# An Antibody Fv on a Polar, Threonine-Rich Face of a Bacterial Ig-like Domain

## The chemical problem

The target was an immunoglobulin-like domain-containing protein from the Pseudomonas chlororaphis group, and the binder was an antibody Fv. The site was difficult because it offered little grease. Most of its surface was serine, threonine, asparagine and glycine, with one lysine and a few acidic residues as charged anchors. A binder there had to satisfy many small polar groups and still find enough surface to pack against. No experiment stands behind what follows: the structures and the effects on binding were all computed, not measured.

Target sequence: TVSLTATPSVAEGGTVVYTASVTAPVTGSPVVVTLSNGQTITIPVGESSGSVNFTAPNDALAGGSSLSTTITKADGGNYEKLEVSDKPAETSVTDTPDTTTLSLSA

Starting design, heavy chain then light chain: VH: EVQLQQSGPELVKPGASVKISCKASGYTFEYYQMNWVKQSHGKSLEWIGDIFPNTDVTSYNQKFKARATLTVDKSSSTAYMELRSLTSEDSAVYYCVKRMLENNYFVGMDVWGTGTTVTVSS VL: DIVMTQSPASLAVSLGQRATISCRASKSVNLAGLDFLHWYQQKPGQPPKLLIYLASKLHSGVPVRFSGSGSGTDFTLNIHPVEEEDVATYYCQHNKRSTATFGSGTKLEIK

The two are predicted to dock like this:
Amino acid sequence: TVSLTATPSVAEGGTVVYTASVTAPVTGSPVVVTLSNGQTITIPVGESSGSVNFTAPNDALAGGSSLSTTITKADGGNYEKLEVSDKPAETSVTDTPDTTTLSLSA
Amino acid sequence: EVQLQQSGPELVKPGASVKISCKASGYTFEYYQMNWVKQSHGKSLEWIGDIFPNTDVTSYNQKFKARATLTVDKSSSTAYMELRSLTSEDSAVYYCVKRMLENNYFVGMDVWGTGTTVTVSS
Amino acid sequence: DIVMTQSPASLAVSLGQRATISCRASKSVNLAGLDFLHWYQQKPGQPPKLLIYLASKLHSGVPVRFSGSGSGTDFTLNIHPVEEEDVATYYCQHNKRSTATFGSGTKLEIK
């Protein structure tokens, strides 16, 4: 089973790292994991994980937001059937500190 | 105004191939998955496949996987579908279709192309 | 592979009454807490138009007399009150993961 994790929290405009993992090192051919956002992650032969970067959207609104990403498919490796986890990778996006707060203190 | 303008009708013989174009405008082409849908007589709809223009990653309906090829040209904001080894069962209207994006997922098919009629005759 | 079964195949409803269209998936279309099930309307000579996405969310510009409900495998499109302009064929569709499948369609007529 291929699973997906993500950087748990980033500021707006920050980088989210998506990591795809398998339980044992890949044999045969590399595993290519496709994400719901259209990005791909390659897990090389001999490795158990691979990663790709995603830049979180810049949001000036107060409060937090969340990104959710899933695996849509996985191909490759020396497997008869390569299963993927349904569990989404979640990232909290925190607001950039607001300069308006400084104005109110003055 | 988001628009998907498709190439004109095709009349082809069995065994031939056809390549349909879909020119996108009014949105950032590379950020959205492009889908292709077949509509046969009697109004059944079949999803053929999709492509992510930014990564060229494709997914296909297994029924069409051996005969269909989806490509894009990002510089011209144009998607293409090639369908090979045509039979009379391939006579249909073919649509390119954009999905909307919500919560980082592609969801409903919100913009449909103008449609391309393919007629396969012996 | 998820098979989408629509019922009924055709439906005749009086003006002002409720039309109810069913869509059943052979496997759950829920992923990440969302039901990847969408509804489309198609009038003769036109491409389909999106009505409802993610089971129950109304697409921009669609009248509020259209509503969607259901979860997992069983979904319903409701039209109340039915108006003359609603004569069309209605399709459900899932796009869970890397595949998509349409239902066979339901033709709505006014009786």
């Amino acid at each position: 089973t291929v699973s997906l994790t993500a950087t748990p929290s980033v500021a707006e405009g920050g980088t989210v790292v998506y990591t795809a993992s398998v339980t044992a090192p890949v044999t045969g051919s590399p595993v290519v994991v496709t994400l719901s956002n259209g990005q791909t992650i390659t897990i090389p032969v001999g490795e158990s994980s691979g990663s790709v970067n995603f830049t979180a959207p810049n949001d000036a609104l107060a409060g937090g937001s969340s990104l959710s990403t899933t695996i849509t498919k996985a191909d490759g490796g020396n497997y008869e059937k390569l299963e993927v986890s349904d569990k989404p990778a979640e990232t909290s996006v925190t607001d950039t500190p607001d300069t308006t707060t400084l104005s109110l203190s003055a | 105004e988001v628009q998907l303008q498709q190439s004109g009708p095709e009349l082809v013989k069995p065994g031939a191939s056809v390549k349909i174009s879909c020119k996108a405008s009014g949105y950032t082409f590379e950020y959205y998955q492009m889908n292709w849908v077949k509509q046969s007589h009697g109004k059944s709809l079949e999803w053929i496949g999709d492509i992510f223009p930014n990564t060229d990653v494709t997914s296909y309906n297994q029924k069409f996987k051996a005969r269909a090829t989806l490509t894009v040209d990002k510089s011209s904001s144009t998607a293409y579908m090639e369908l090979r080894s045509l039979t009379s069962e391939d006579s249909a209207v073919y649509y390119c279709v954009k999905r909307m994006l919500e919560n980082n997922y592609f969801v409903g098919m919100d913009v449909w192309g103008t449609g391309t009629t393919v007629t396969v005759s012996s | 592979d998820i098979v989408m079964t629509q019922s009924p195949a055709s439906l005749a409803v009086s003006l002002g009454q409720r039309a109810t269209i069913s869509c059943r998936a052979s496997k759950s279309v829920n992923l990440a807490g969302l039901d990847f099930l969408h509804w489309y309307q198609q009038k003769p000579g036109q491409p389909p138009k999106l009505l409802i996405y993610l089971a129950s969310k109304l697409h921009s510009g669609v009248p509020v007399r259209f509503s969607g409900s259901g979860s997992g495998t069983d979904f319903t499109l409701n039209i109340h009150p039915v108006e003359e302009e609603d004569v069309a064929t209605y399709y459900c569709q899932h796009n869970k993961r890397s595949t998509a499948t349409f239902g066979s369609g339901t033709k709505l007529e006014i009786k």

Residues are numbered sequentially along each chain, not by an antibody scheme.

In the starting model, heavy-chain CDR-H2 lay along target Thr34, Gly38 and Lys73. Heavy-chain CDR-H3 reached target Ser36 and the stretch from Ser68 to Thr70. The light chain covered target Ile71 to Lys73, Asp86 and Pro88. This design was the first parent sequence.

## CDR-H2 at Thr34 and Gly38, with partners in CDR-H3 and CDR-L3

The first variant combined heavy-chain Val57→Lys in CDR-H2 with heavy-chain Asn104→Leu in CDR-H3. Its predicted binding was far worse than that of the parent sequence, which stayed in place. Val57 had packed on target Thr34, and Asn104 had hydrogen-bonded to target Thr69. The model gave no trustworthy bound arrangement for the variant, so its new contacts cannot be read. Leucine cannot hydrogen-bond through its side chain, which may have contributed, but the two replacements were not separated.

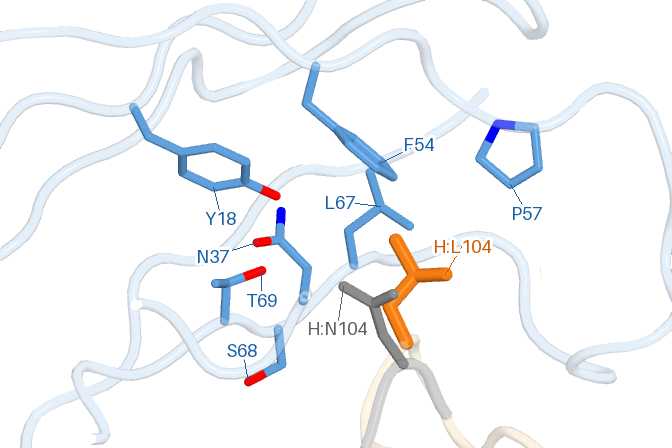
Heavy-chain Asn104→Leu near target Tyr18, Asn37, Phe54 and Thr69, with the old side chain in gray, the new one in orange and target residues in blue. The close-ups each come from a single predicted structure, whose polar contacts are dashed; the text follows the consensus of the predictions, so the two can differ.

Once heavy-chain Thr55→Arg and light-chain Arg97→His were introduced together, the binder became a much weaker one by prediction, and the parent sequence was kept. Thr55, in CDR-H2, had hydrogen-bonded to the backbone of target Gly38. Arg97, in CDR-L3, had hydrogen-bonded to the backbone of target Ile71 and formed a salt bridge with target Asp86. The variant's placement was again unreliable. Losing arginine's dependable positive charge beside Asp86 may have hurt, though the pairing leaves the blame unassigned.

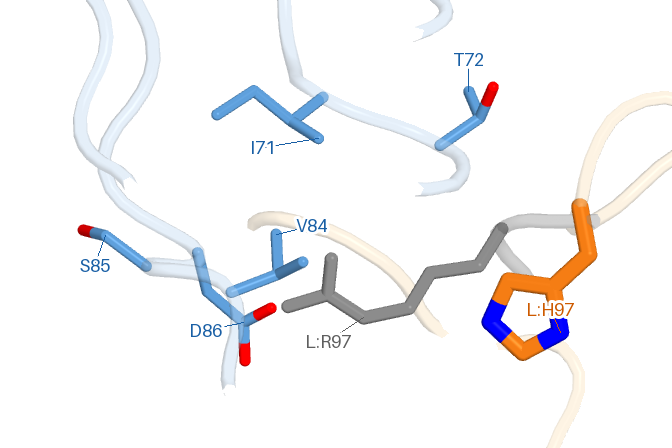
Light-chain Arg97→His near target Ile71, Thr72 and Asp86.

Following heavy-chain Asn54→Glu in CDR-H2, the binder was predicted to bind the target more strongly, and this variant became the parent sequence. Neither Asn54 nor Glu54 showed a steady target contact in this comparison. The gains appeared elsewhere: the backbone of heavy-chain Asn104 now hydrogen-bonded to target Ser36 and to the backbone of target Asn37. The contacts do not show how residue 54 brought this about.

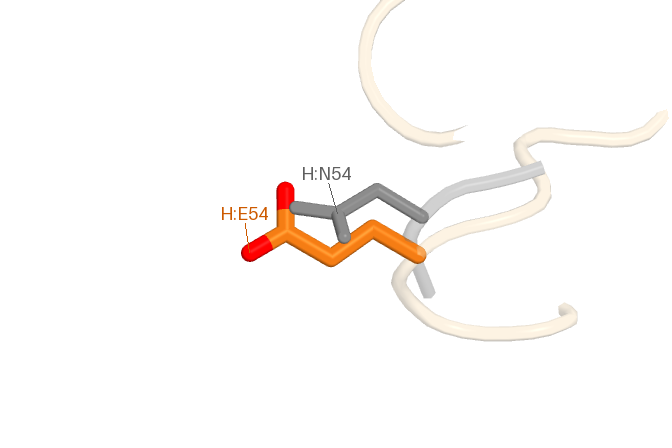
Heavy-chain Asn54→Glu, with no target residue close enough to be drawn.

Heavy-chain Thr55→Ile, tried alone, lowered predicted binding by a wide margin, so Glu54 was retained without it. In the parent sequence Thr55 hydrogen-bonded to the backbone of target Gly38 and packed on target Thr40. No dependable pose emerged for the isoleucine. A likely reason is polarity: isoleucine is greasy and cannot make the hydrogen bond that threonine's side chain supplied.

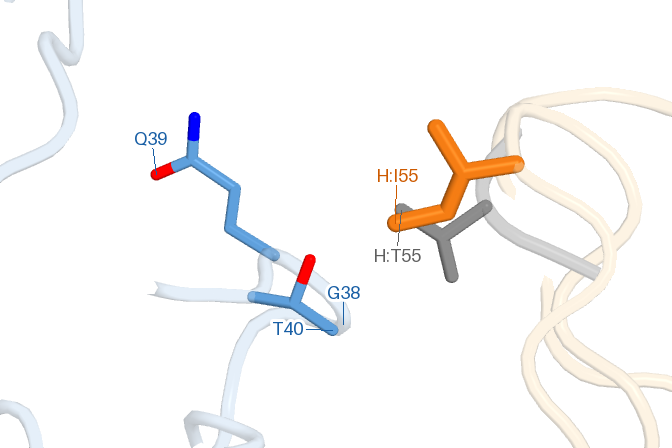
Heavy-chain Thr55→Ile near target Gly38, Gln39 and Thr40.

## CDR-H3 from Ser36 to Thr70, and CDR-L3 at Asp86

On prediction, I'd call heavy-chain Tyr105→His in CDR-H3 a winner for binding the target, and it was carried forward. Tyr105 had packed on target Ser36, Ser68 and Thr70 and hydrogen-bonded to Ser68. His105 hydrogen-bonded to target Ser36, Thr70 and the backbone of Ser68, while packing on Ser36 and Thr69. The smaller, more polar ring probably suited this cluster of hydroxyl-bearing residues better.

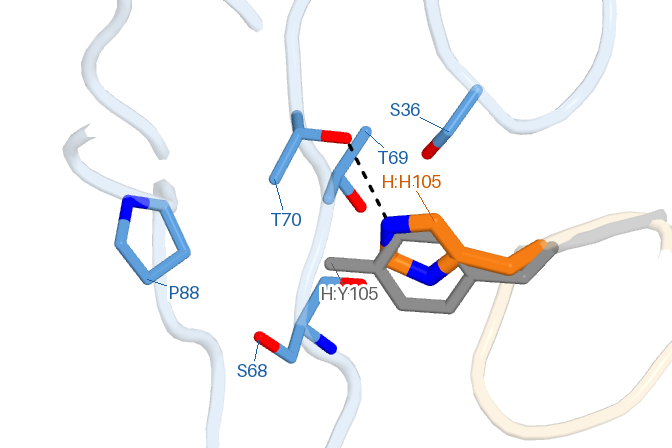
Heavy-chain Tyr105→His near target Ser36, Ser68, Thr69 and Thr70.

Should heavy-chain Asn104→Met and light-chain Arg97→Asn have been adopted together, the target was expected to be held far more weakly; the parent sequence stood. The side chain of Asn104 hydrogen-bonded to target Tyr18 and Thr69, and its backbone to Ser36 and Asn37. Arg97 held target Asp86 by a salt bridge, hydrogen-bonded to the backbone of Ile71 and packed on Thr72. The variant had no reliable pose. Methionine's lack of hydrogen-bonding ability and the loss of arginine's charge are both plausible causes, and neither was isolated.

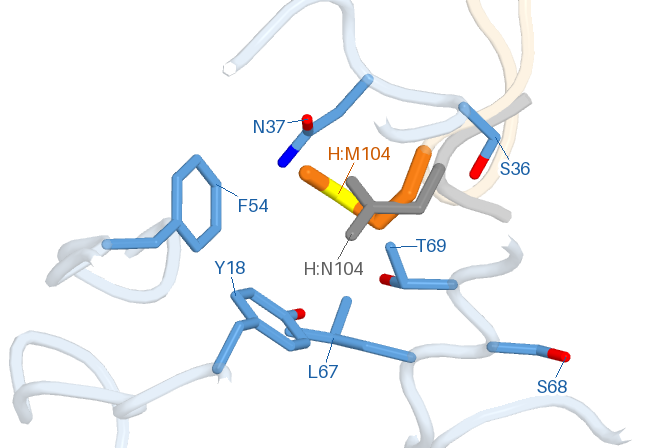
Heavy-chain Asn104→Met near target Tyr18, Ser36, Asn37 and Thr69.

For light-chain Arg97→Val alone, predicted binding was worse than that of the parent sequence, and arginine was kept. Val97 made only a faint contact with target Thr72; the salt bridge to Asp86 and the hydrogen bond to the Ile71 backbone were gone. Heavy-chain His105 also lost its hydrogen bond to target Ser36, and light-chain Leu31 no longer packed on Thr70 or Asp86. An uncharged side chain probably could not replace the attraction to Asp86.

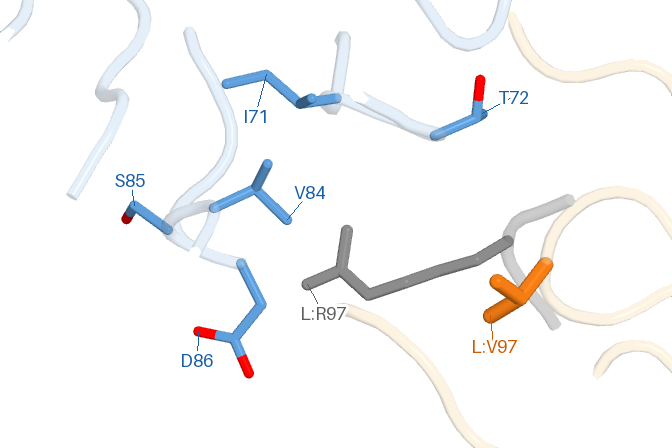
Light-chain Arg97→Val near target Ile71, Thr72 and Asp86.

Once light-chain Arg97→Trp was introduced, the binder became a weaker one in the model, so this change was also set aside. Trp97 kept the packing on target Thr72 but lost both the salt bridge to Asp86 and the hydrogen bond to the Ile71 backbone. Aromatic bulk, it seems, did not compensate for the missing positive charge.

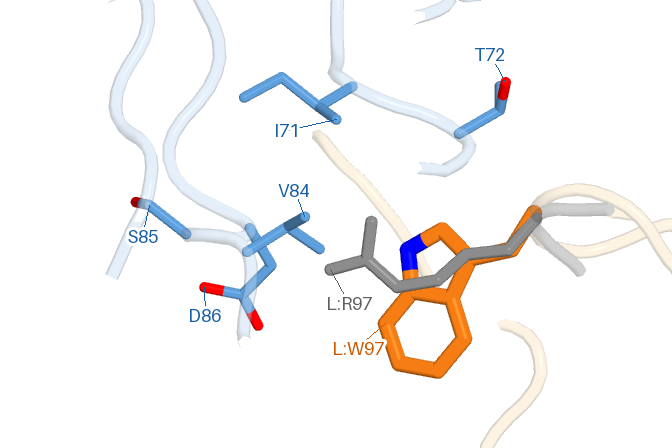
Light-chain Arg97→Trp near target Ile71, Thr72, Val84 and Asp86.

## Val57 beside Thr34 and Thr40, and Arg97 again

Following heavy-chain Val57→His in CDR-H2, the binder was predicted to bind the target much more weakly, and valine remained. Val57 had only grazed target Thr34, Thr40 and Lys73. His57 packed on all three and hydrogen-bonded to Thr34, yet neighboring heavy-chain Thr55 lost its hydrogen bond to the backbone of target Gly38. That loss may have outweighed the local gains, which on their own would have suggested a better result.

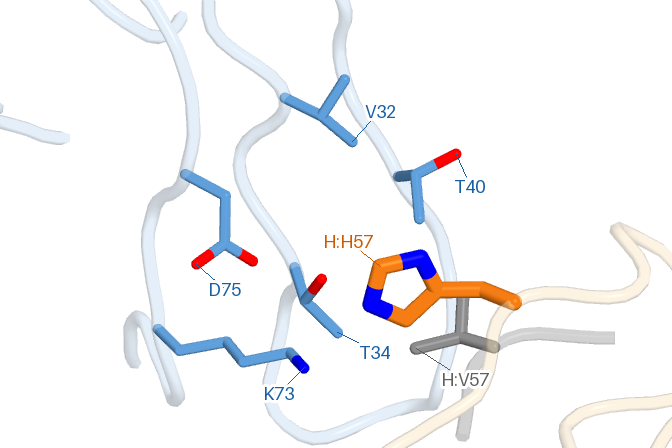
Heavy-chain Val57→His near target Thr34, Thr40 and Lys73.

Light-chain Arg97→Tyr lowered predicted binding, and the parent sequence was again unchanged. Tyr97 packed on target Thr72 and hydrogen-bonded to Asp86, so it recovered part of arginine's role. The hydrogen bond to the Ile71 backbone disappeared, as did the one between heavy-chain His105 and target Ser36. A neutral hydrogen bond to Asp86 was probably a poor substitute for a charged pairing.

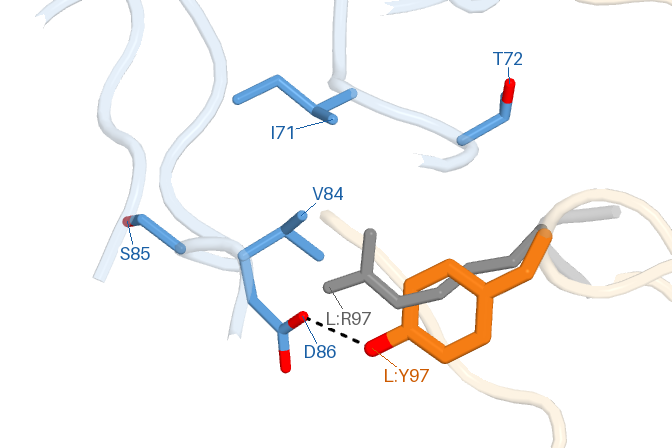
Light-chain Arg97→Tyr near target Ile71, Thr72 and Asp86.

I'd call heavy-chain Val57→Phe a clear loser for binding the target, as far as the model can tell, and it was not kept. Phe57 packed on target Thr40, but the whole binder shifted on the surface. Heavy-chain Thr55 lost its hydrogen bond to the Gly38 backbone, and light-chain Leu31 lost its packing on target Thr70. The larger aromatic ring probably fitted poorly where valine had made only light contact.

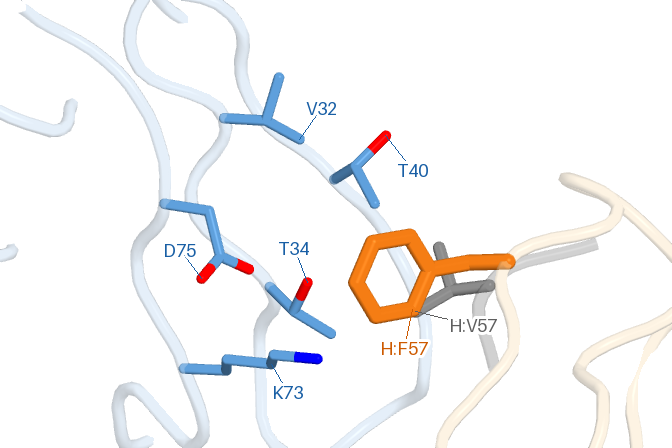
Heavy-chain Val57→Phe near target Thr34, Thr40 and Lys73.

## CDR-L1 and CDR-L3 around Asp86 and Lys73, with CDR-H2 and CDR-H3

Should heavy-chain Val57→Ala and light-chain Leu31→Trp have been adopted together, the target was expected to be held more weakly, so neither was carried forward. Ala57 only brushed target Thr40. In CDR-L1, Leu31 had packed on target Thr70 and Asp86; Trp31 packed on Val84, Ser85 and Asp86 and hydrogen-bonded to the Ile71 backbone. Light-chain Arg97 switched its backbone partner from Ile71 to Thr72, and a backbone hydrogen bond formed between heavy-chain Phe106 and target Ser36. Against these gains, heavy-chain Glu54 lost a hydrogen bond to target Gln39, and Thr55 lost its bond to the Gly38 backbone. Those losses may explain the result, but the pair hides which replacement caused them.

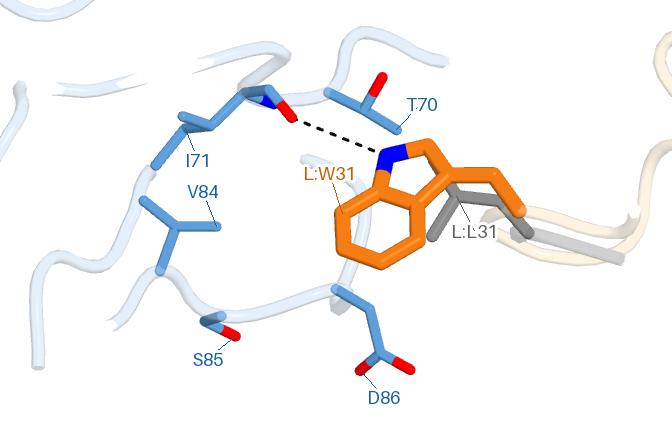
Light-chain Leu31→Trp near target Thr70, Ile71, Val84 and Asp86.

For heavy-chain Asn104→Tyr with light-chain Arg97→Ser, predicted binding was far worse than that of the parent sequence, which was retained. The same anchors were at stake: Asn104's hydrogen bonds to target Tyr18 and Thr69, and Arg97's salt bridge to Asp86. The model offered no dependable arrangement for the variant. Serine carries no charge to pair with Asp86, a probable handicap, although tyrosine's share of the damage remains unknown.

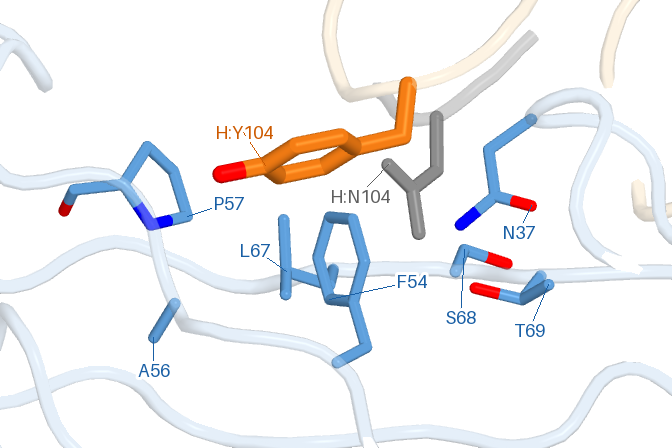
Heavy-chain Asn104→Tyr, laid onto the earlier design's pose, near target Asn37, Phe54, Leu67 and Thr69.

Once light-chain Asp35→Asn in CDR-L1 and light-chain Ser98→Asp in CDR-L3 were introduced, the binder became a tighter one by prediction, and both entered the parent sequence. Residue 35 had no steady target contact before or after. Residue 98 packed on target Lys73 in both versions. A negative charge near the positive Lys73 is a plausible source of the gain, but the two replacements were never tested apart.

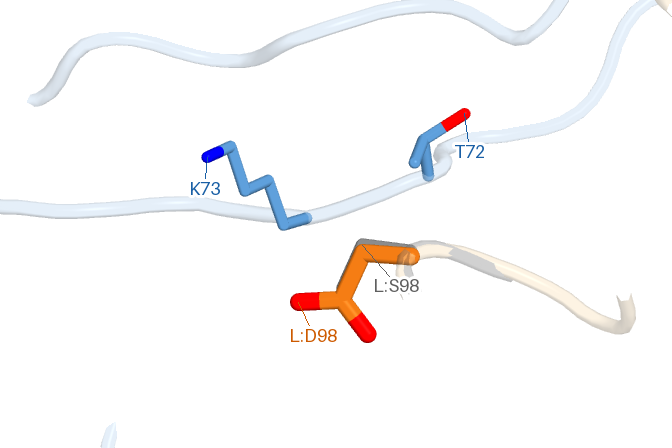
Light-chain Ser98→Asp near target Thr72 and Lys73.

Following light-chain Asn30→Ser in CDR-L1, the binder was predicted to bind the target about as strongly as before, and asparagine was kept. Neither side chain made a steady target contact, which fits the lack of effect.

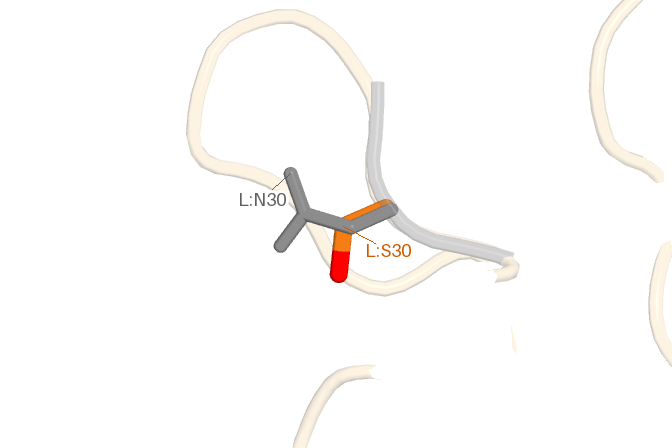
Light-chain Asn30→Ser, with no target residue close enough to be drawn.

## The edges of CDR-H3 and CDR-H2

Heavy-chain Met100→Leu in CDR-H3 kept predicted binding steady, and the parent sequence did not change. Residue 100 had no steady target contact in either form. Exchanging one greasy side chain for another of similar size probably disturbed little.

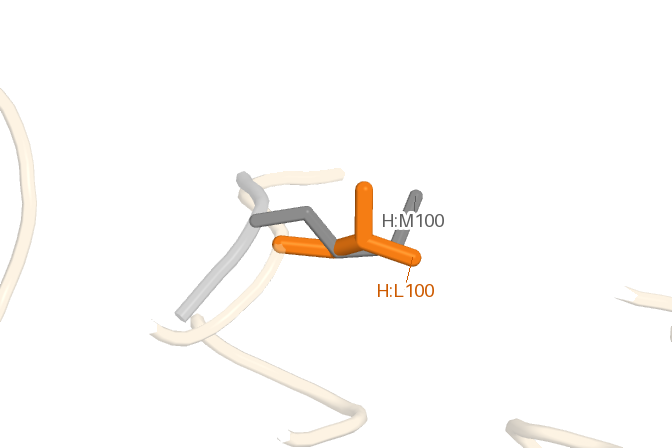
Heavy-chain Met100→Leu, with no target residue close enough to be drawn.

I'd call heavy-chain Phe52→Tyr in CDR-H2 neutral for binding the target, again on prediction, and phenylalanine stayed. Tyr52 still packed on target Gly38 and added a hydrogen bond to the backbone of Asn37. Meanwhile Glu54 lost its hydrogen bond to target Gln39, Thr55 its packing on Thr40, and Val57 its packing on Thr34. The gain and the losses may roughly have cancelled.

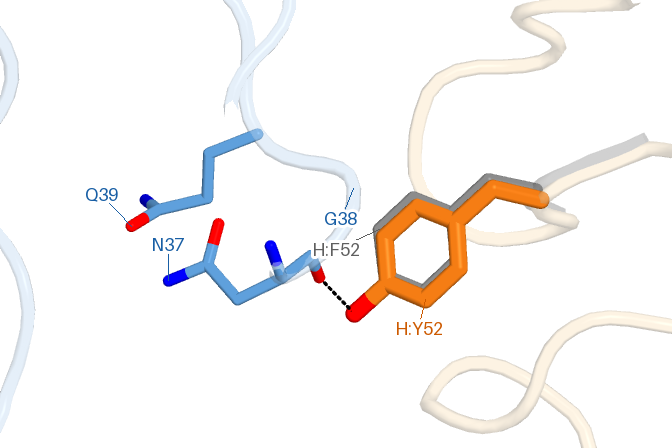
Heavy-chain Phe52→Tyr near target Asn37, Gly38 and Gln39.

Should heavy-chain Thr58→Asn in CDR-H2 have been adopted, the target was expected to be held about equally tightly; threonine remained. The contact here was a hydrogen bond from the binder's backbone to target Lys73, and it persisted in the variant. That probably explains why the side chain mattered little.

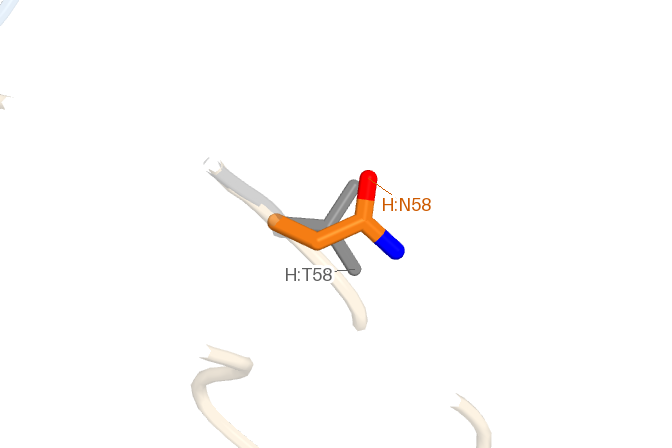
Heavy-chain Thr58→Asn, with no target residue close enough to be drawn.

The overall best was therefore the parent sequence carrying heavy-chain Asn54→Glu and Tyr105→His with light-chain Asp35→Asn and Ser98→Asp. It was predicted to bind far better than the starting design.

Final design, heavy chain then light chain: VH: EVQLQQSGPELVKPGASVKISCKASGYTFEYYQMNWVKQSHGKSLEWIGDIFPETDVTSYNQKFKARATLTVDKSSSTAYMELRSLTSEDSAVYYCVKRMLENNHFVGMDVWGTGTTVTVSS VL: DIVMTQSPASLAVSLGQRATISCRASKSVNLAGLNFLHWYQQKPGQPPKLLIYLASKLHSGVPVRFSGSGSGTDFTLNIHPVEEEDVATYYCQHNKRDTATFGSGTKLEIK

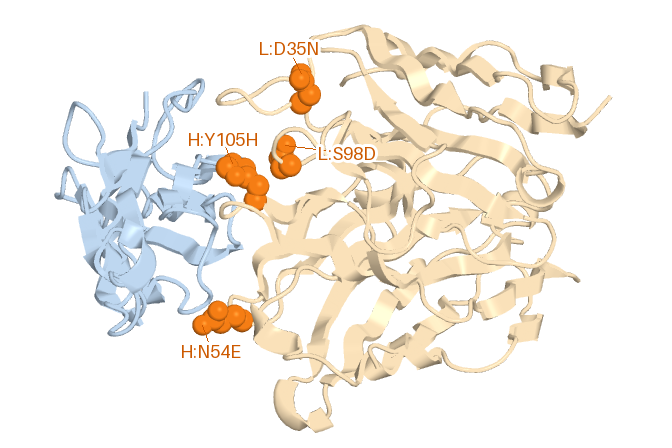
The whole final complex, with the target in pale blue, the binder in pale orange and the side chains that differ from the start as orange spheres.

## What this target wants from a binder

The predictions favored polar, well-matched contacts over added bulk. At heavy-chain 55, they favored a small side chain able to hydrogen-bond to the Gly38 backbone: isoleucine alone was strongly disfavored, and arginine failed in a pair. At heavy-chain 57, they favored valine. Histidine and phenylalanine were each much worse alone, while lysine and alanine did poorly only in combinations.

Light-chain 97 called for arginine, whose positive charge met target Asp86. Valine, tryptophan and tyrosine each weakened predicted binding alone; histidine, asparagine and serine appeared only in losing pairs. Asparagine at heavy-chain 104 looked valuable for its hydrogen bonds to Tyr18 and Thr69, but every replacement there was paired with another, so that lesson is tentative.

Histidine at heavy-chain 105 suited the polar stretch from Ser36 to Thr70. Glutamate at heavy-chain 54 also helped, and in the final model it hydrogen-bonded to target Gln39. An acidic residue at light-chain 98, facing Lys73, is a reasonable choice, with the caution that its benefit was never separated from that of Asn35. The single replacements tried at heavy-chain 52, 58 and 100 and light-chain 30 changed little, so those positions may offer some freedom. The main things to avoid are giving up the positive charge opposite Asp86, replacing Thr55 with a greasy side chain, and enlarging Val57 for the sake of extra contacts.